A nanobody against ferrous iron transport protein A

A methionine on a short helix near the N terminus marked the site on this target, ferrous iron transport protein A from Candidatus Methanomassiliicoccus intestinalis. The binder was a nanobody (VHH), numbered here sequentially along its chain. All structures and effects on binding were computed, and none was confirmed by experiment.

Target: MGDTMLLSMAESGENVEIKRISGKDETRRHLAGMGFIEGQRVTVISELAGGLILEIRGARIAIDRGMANRIVCE

Starting nanobody: EVQLVESGGGLVQAGGSLRLSCAASGRTFSIYNTGWFRQAPGKERTFVARISFSDNSTYYADSVKGRFTISRDNAKNTVYLQMNSLKPEDTAIYYCAAVTKDYLGRPDLYWGQGTQVTVSS

Computed backbone of the complex, before any changes:
Amino acid sequence: MGDTMLLSMAESGENVEIKRISGKDETRRHLAGMGFIEGQRVTVISELAGGLILEIRGARIAIDRGMANRIVCE
Amino acid sequence: EVQLVESGGGLVQAGGSLRLSCAASGRTFSIYNTGWFRQAPGKERTFVARISFSDNSTYYADSVKGRFTISRDNAKNTVYLQMNSLKPEDTAIYYCAAVTKDYLGRPDLYWGQGTQVTVSS
């Protein structure tokens, strides 16, 4: 409900909506290819030492902490 | 526009305590989700704790749960991180971050410059 945060701040089990992805065009295109686009809903599954496990479009994807720190969601 | 300034870092022996502060200028923290992150040498910036704007709920990384407490004081426009039972592995630069929306509803993200915490054996 409306709490704007970084994806890296979200707790396991939260379902959030992607609002903005910062960074270079290459990084944004890479993330977009995995489904990280504005309006897409993502569920945080778990946190690992190297990053986050997420569920997006029915698939589980790992992203590193640098990527998670670039994704604004709510 | 918001500027975030962290303070309270320093050198402390293992088992000790420190209290970090993140003071904001400009808009108040009462409309911001605020969190603490830390970055150890050679590692990426890692989530530590957050306090949510909407209901004041808190969430902590497993590595600090039970030892660290995030809180805020809206009158002072400041967010705190109370760090107890410190360990050498807590050594890092600690950053606060605030995330909100501008008056047009666009996401806005602010980082502080960081404060060094060093925990010696």

That methionine, Met9, initially lay against the binder's Phe37, Phe47 and Arg50, with Arg50 also forming salt bridges to target Glu11 and Glu14. The binder's Phe37, Leu109 and Trp111 covered target Leu6, while CDR1 and CDR2 met target Asp3. Each step mutated the parent, meaning the best design up to that point, and was judged against it.

Step 1. As a result of T100I, predicted affinity decreased. Thr100, in the binder's CDR3, had only grazed target Thr4, and the variant could not be placed reliably on the target. Losing the hydroxyl may have disturbed the loop, but so faint a contact did not explain the result.

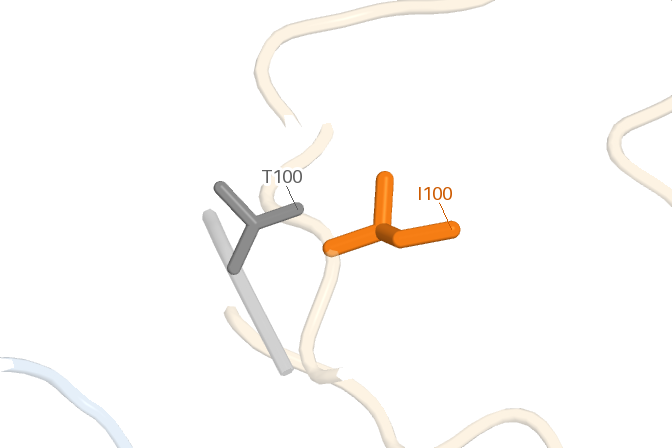
The T100I mutation, with the old side chain gray, the new one orange and no target residue (blue in these close-ups) near enough to be drawn. Each close-up shows one of several predicted models, with close polar atoms joined by dashes; the discussion ignores those that don't recur across predictions.

Step 2. Predicted affinity following N33Y/R50Y/K101R turned out far lower, and the binding mode became uncertain. In the parent, CDR1 Asn33 had hydrogen-bonded to the backbone of target Thr4, CDR2 Arg50 had paired with Glu11 and Glu14, and CDR3 Lys101 with Glu74. Tyrosine could not replace those Arg50 salt bridges, a plausible cost, although no mutation was isolated.

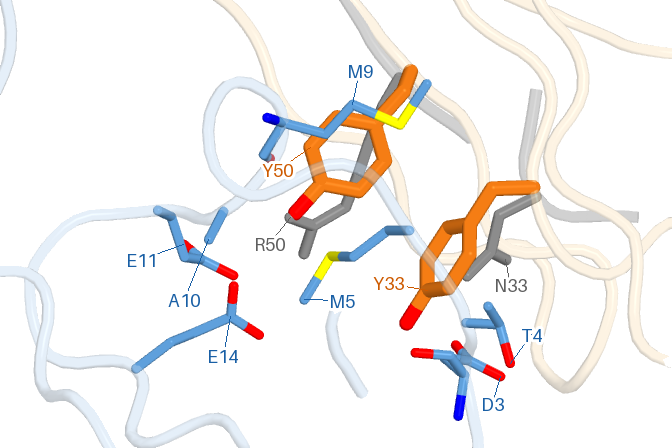
R50Y and N33Y laid onto the parent's pose, near target Asp3, Thr4, Met9, Glu11 and Glu14.

Step 3. For binding to the target, N33Y/S52H was predicted to be detrimental. The binder's Asn33 had rested against target Asp3 and bonded to the Thr4 backbone, while CDR2 Ser52 had just reached Asp3. No dependable complex emerged. Sharing N33Y with step 2 made that bulky ring a suspect, without establishing its role.

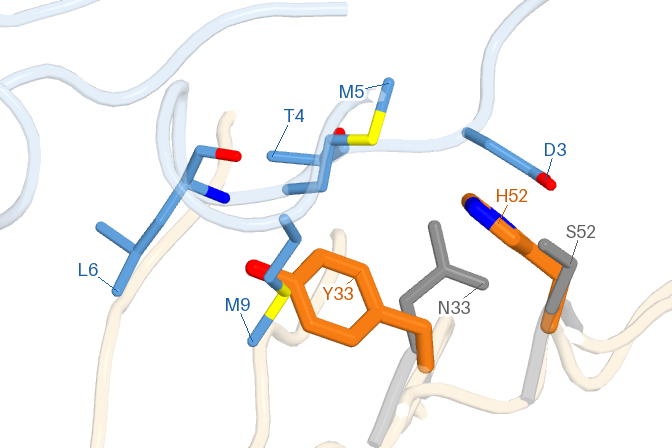
N33Y and S52H laid onto the parent's pose, near target Asp3, Thr4, Met5 and Met9.

Step 4. Here S52D/Y59I was examined. Predicted binding was greatly diminished, leaving no trustworthy pose. The first mutation put a carboxylate where the binder's Ser52 had brushed target Asp3, inviting repulsion. The second removed the CDR2 ring that had lain against target Glu11. Either could have contributed.

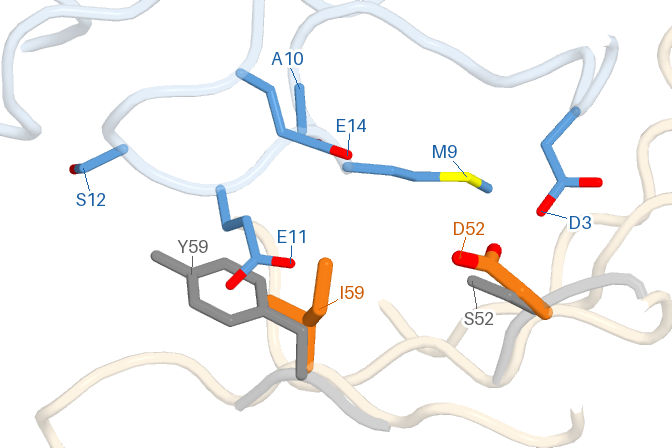
Y59I and S52D laid onto the parent's pose, near target Asp3, Ala10, Glu11 and Glu14.

Step 5. As a result of Y32R/S52R, predicted affinity increased greatly, and this variant became the parent. CDR1 Tyr32 had made no consistent contact, whereas Arg32 formed a salt bridge with target Asp3 and leaned on Thr4. Arg52 also settled against Asp3, which serine had hardly reached. The binder's Asn33 shifted from Asp3 to Met5, its Asp55 no longer sat close to the like-charged Asp3, and its Arg50 lost the Glu14 bridge. Positive charge probably suited this acidic patch, though the two arginines could not be credited separately.

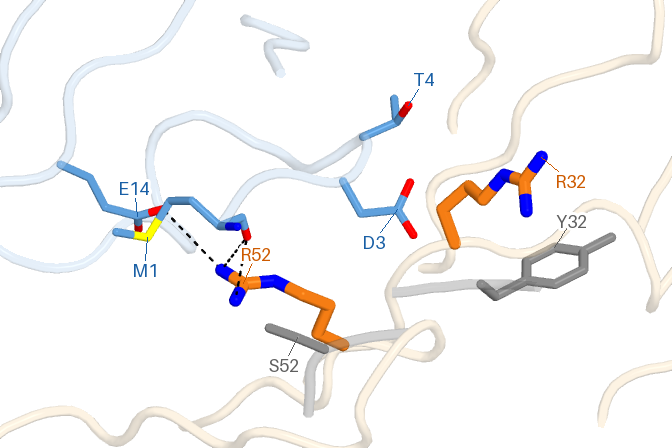
S52R and Y32R with target Met1, Asp3, Thr4 and Glu14.

Step 6. Predicted affinity following T34V/V99M turned out much lower, with no settled pose. CDR1 Thr34 had been marginal to target Met9, but CDR3 Val99 had nestled among Thr4, Met5 and Met9. A longer methionine may have crowded that spot, although it was not tested alone.

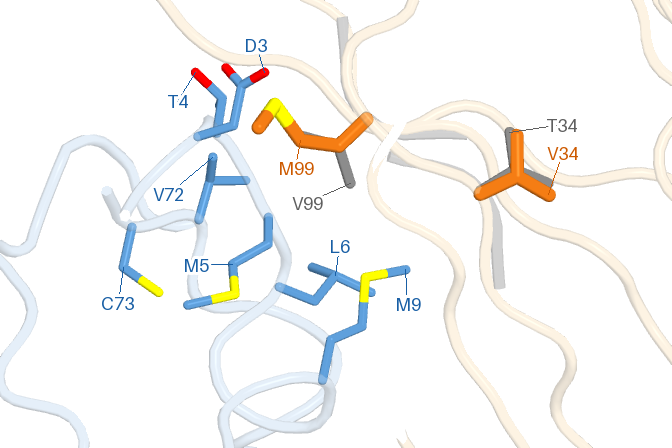
V99M and T34V laid onto the parent's pose, near target Thr4, Met5, Leu6, Met9 and Val72.

Step 7. For binding to the target, Y59I was predicted to be strongly detrimental. The binder's Tyr59 had lain against target Glu11, and with isoleucine the complex was no longer well defined. A branched aliphatic side chain probably covered this polar edge less well than tyrosine. This mutation might also have sufficed for the loss in step 4, on the earlier parent.

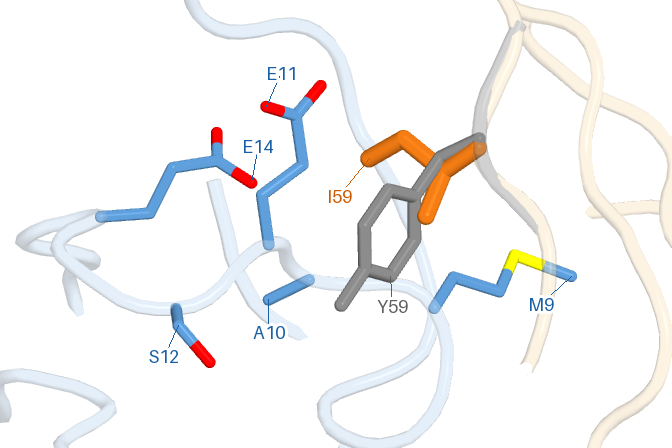
Y59I laid onto the parent's pose, near target Met9, Ala10, Glu11, Ser12 and Glu14.

Step 8. Here G35K was examined. Modelled binding was sharply diminished, and the nanobody found no convincing position. Gly35, at the end of CDR1, had sat just within reach of target Met9. Lysine would have brought bulk and charge to a nonpolar spot where glycine perhaps left needed room.

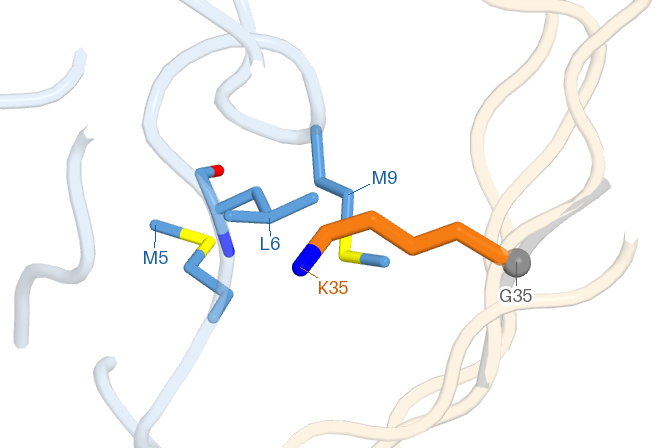
G35K laid onto the parent's pose, near target Met5, Leu6 and Met9.

Step 9. As a result of G35L/R52I/S54N, predicted affinity decreased greatly. The binder's Leu35 made fuller contact with target Met9 than glycine had, Ile52 met Asp3 without arginine's charge, and Asn54 lacked serine's faint touch on Asp3. Elsewhere CDR3 gained contacts with target Lys19 and Val72, but the binder's Arg32, Asn33 and Phe37 let go of Thr4, Met5 and Asn69, respectively. Leucine may have wedged the surfaces apart, though the lost charge was another candidate.

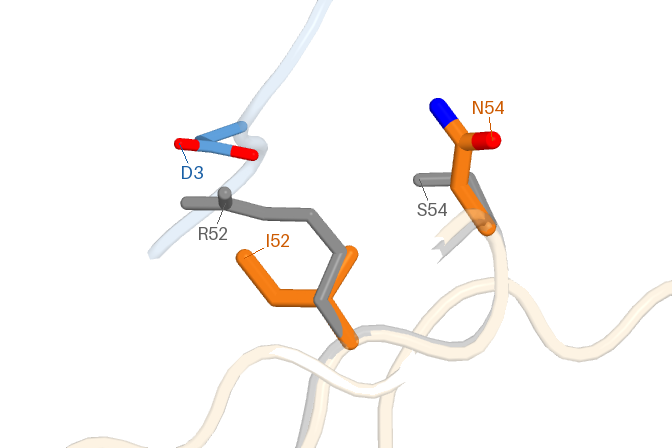
R52I and S54N beside target Asp3, with the parent laid onto the new pose.

Step 10. Predicted affinity following G35S turned out far lower, and the pose was unreliable. Even a small side chain was thus disfavored where the binder's Gly35 had skimmed target Met9. Together with steps 8 and 9, this suggested a need for glycine's lack of bulk or its backbone freedom.

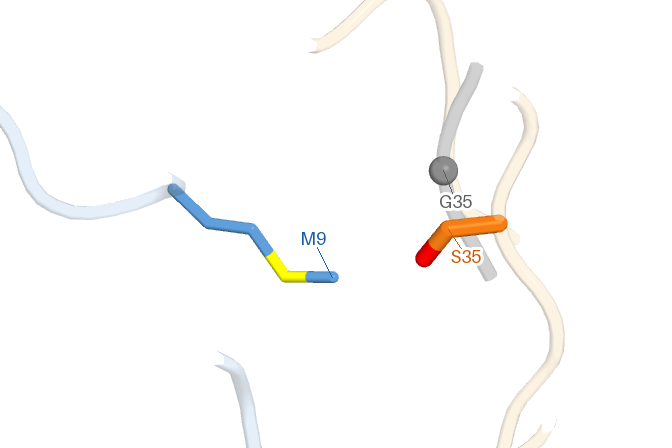
G35S beside target Met9.

Step 11. For binding to the target, S54T/K101G/D108F was predicted to be highly detrimental, and no credible complex formed. The binder's Ser54 had been only lightly engaged with target Asp3, but its CDR3 residues Lys101 and Asp108 had formed salt bridges with Glu74 and Arg20, respectively. Removing both charges was a likely cause, with their shares unresolved.

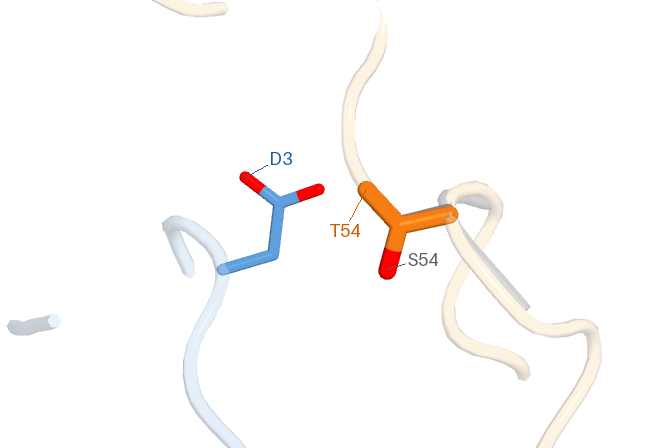
S54T laid onto the parent's pose, beside target Asp3.

Step 12. Here S54V was examined. Predicted binding was diminished. Valine at this CDR2 position grazed target Asp3 much as serine had, but the binder's nearby Arg52 lost its contact with that aspartate. A branched, nonpolar neighbor may have unsettled the arginine.

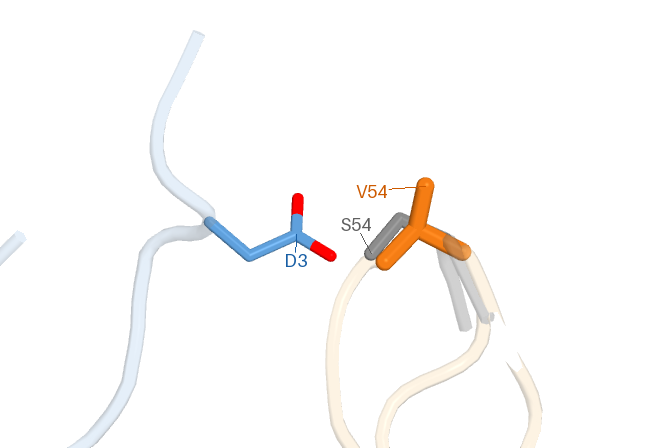
S54V beside target Asp3.

Step 13. As a result of R52H/D108E/L109A, predicted affinity fell steeply, and the nanobody adopted a different pose. Its residue 52 moved from target Asp3 to Glu11, and residue 109 from Leu6 to Met5. Glu108 ended up near the like-charged Asp3, whereas Asp108 had paired with Arg20. These contacts described a rearranged complex and did not reveal which mutation had triggered it.

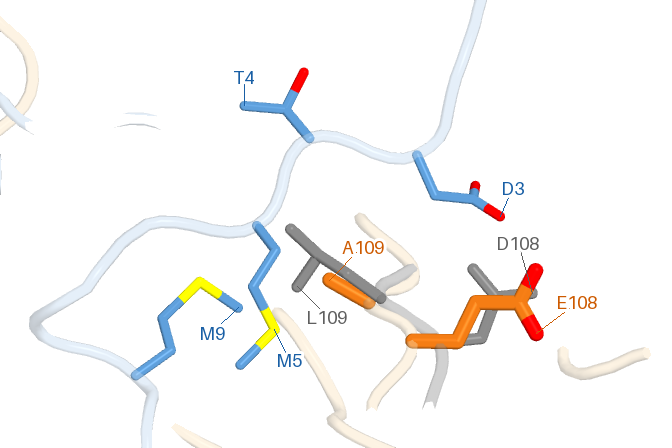
L109A and D108E near target Asp3, Thr4, Met5 and Met9, with the parent laid onto the new pose.

Step 14. Predicted affinity following G35E/Y59F/V99I turned out much lower, and the placement was doubtful. The binder gained an acid at position 35 beside target Met9, lost the hydroxyl of the tyrosine facing Glu11, and grew larger where Val99 had met Thr4, Met5 and Met9. Given the earlier results at Gly35, G35E could have been enough, so little was learned about the two conservative mutations.

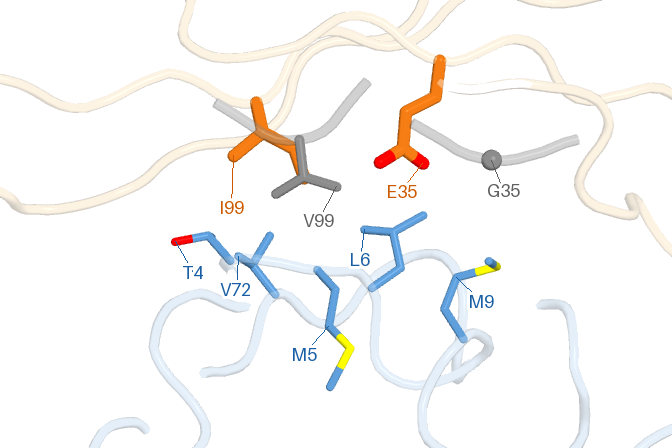
V99I and G35E with target Thr4, Met5, Leu6, Met9 and Val72.

Step 15. For binding to the target, G35F/R50Y/P107W was predicted to be severely detrimental, with no clear binding mode. Aromatic rings replaced the binder's Gly35 beside target Met9, Arg50 with its bridge to Glu11, and CDR3 Pro107 against Arg20 and Val72. Crowding and lost charge pairing were both plausible, but could not be separated.

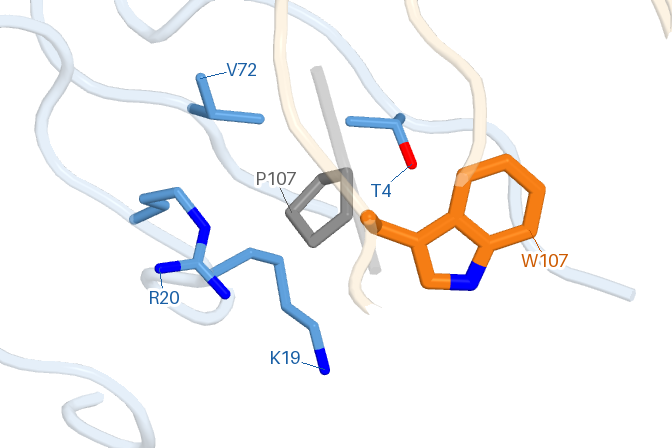
P107W with target Thr4, Lys19, Arg20 and Val72.

Step 16. Here T34W was examined. Predicted binding was essentially unaffected, and the parent was retained. The binder's Thr34 had scarcely reached target Met9, and tryptophan made no lasting contact. Framework Glu44 lost a hydrogen bond to the backbone of target Arg65 at no evident cost. Position 34 probably pointed away from the interface.

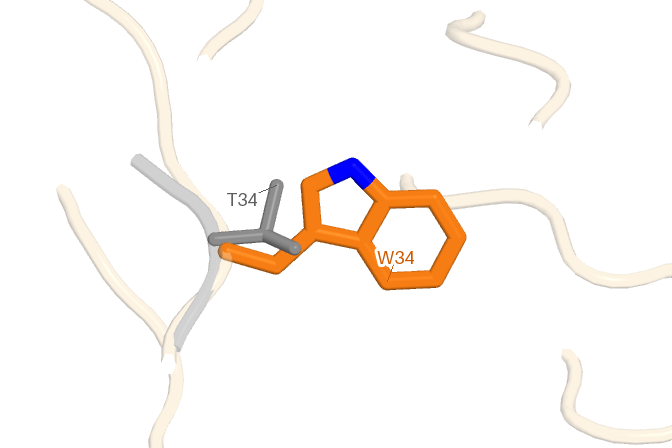
T34W, with no target residue near enough to be drawn.

Step 17. As a result of P107V, predicted affinity increased, and the mutation was carried forward. Valine kept proline's contacts with target Arg20 and Val72 and added Thr4 and Lys19. The binder's Arg52 gained a salt bridge with Asp3 and its Phe37 a contact with Ser8, while its Glu44 lost the backbone bond to Arg65. A compact, branched side chain apparently fitted this patch well, and removing the proline ring may have let CDR3 settle closer.

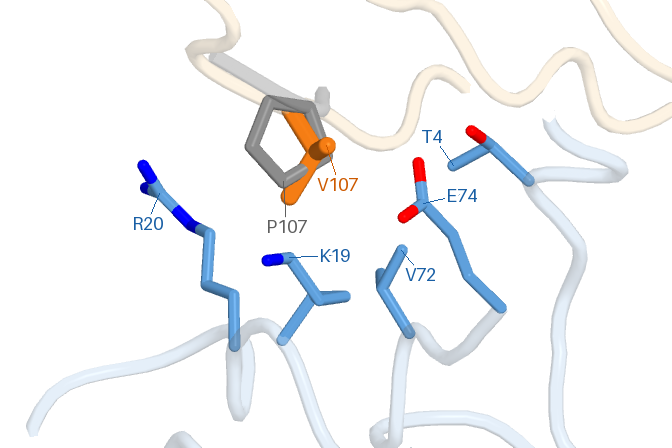
P107V with target Thr4, Lys19, Arg20, Val72 and Glu74.

Step 18. Predicted affinity following F29S/F53S/L109P turned out higher, making this variant the parent. Binder positions 29 in CDR1 and 53 in CDR2 made no regular target contact before or after. In CDR3, Leu109 had covered target Leu6, whereas Pro109 rested on Val72. The binder's Val99 shifted from Met9 to Leu6, its Glu44 closed on Asp64, and its Ser54 lost a hydrogen bond to Asp3. CDR3 repacking was a reasonable explanation, but indirect effects of the serines could not be excluded.

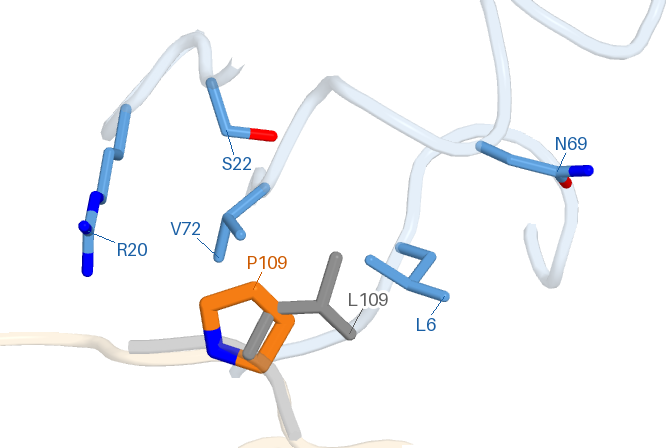
L109P with target Leu6, Arg20, Ser22, Asn69 and Val72.

Step 19. For binding to the target, Y59R/V107Y was predicted to be detrimental, and it was not kept. The binder's Arg59 preserved tyrosine's contacts with target Ala10 and Glu11, reached Met9, and hydrogen-bonded to the Met9 and Ala10 backbone. Tyr107, however, retained only Thr4, giving up valine's contacts with Lys19, Arg20 and Val72 and its backbone hydrogen bond to Arg20. That loss probably outweighed any gain at position 59, though neither mutation was tried alone.

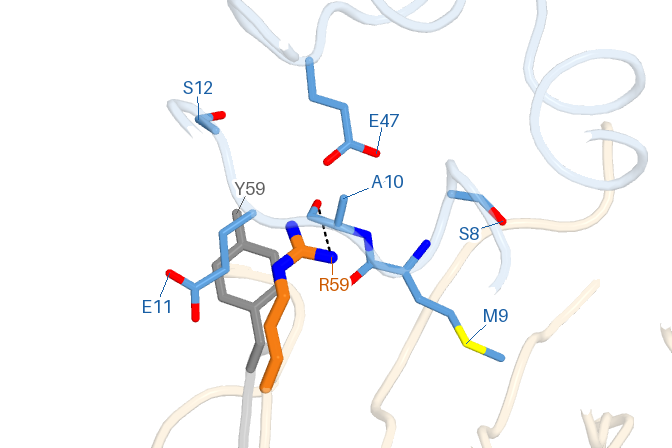
Y59R with target Ser8, Met9, Ala10, Glu11 and Ser12.

The best design overall came from step 18 and carried F29S/Y32R/S52R/F53S/P107V/L109P. Its interface was confidently modelled, and its predicted binding was far better than that of the starting nanobody.

Final nanobody: EVQLVESGGGLVQAGGSLRLSCAASGRTSSIRNTGWFRQAPGKERTFVARIRSSDNSTYYADSVKGRFTISRDNAKNTVYLQMNSLKPEDTAIYYCAAVTKDYLGRVDPYWGQGTQVTVSS

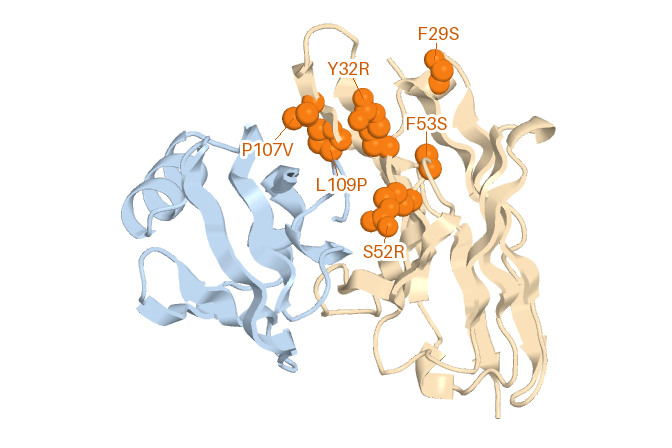
The final complex, with the target pale blue, the binder pale orange and the side chains that differ from the start as orange spheres.

The predictions favored a nonpolar center ringed by complementary charges. At the center, the binder's Phe37, Phe47, Val99 and Trp111 covered target Leu6 and Met9, with glycine preferred at position 35. Compact Val107 and Pro109 met target Val72, and valine had the support of a single mutation. At the target's acidic N-terminal segment, the favored binder residues were Arg32 and Arg52 around Asp3, with Asn33 bonded to the Thr4 backbone and serine preferred to valine at position 54. Tyr59 lay against target Ala10 and Glu11. Salt bridges from the binder's Arg50 to Glu11, Lys101 to Glu74 and Asp108 to Arg20 completed the rim, although these positions were only ever mutated in combinations.

The predictions argued most clearly against adding a side chain at binder position 35, and against isoleucine at 59 or 100. With less certainty, they also disfavored large aromatics at 33, 50 or 107, removal of the paired charges, and an acidic side chain facing the target's Asp3.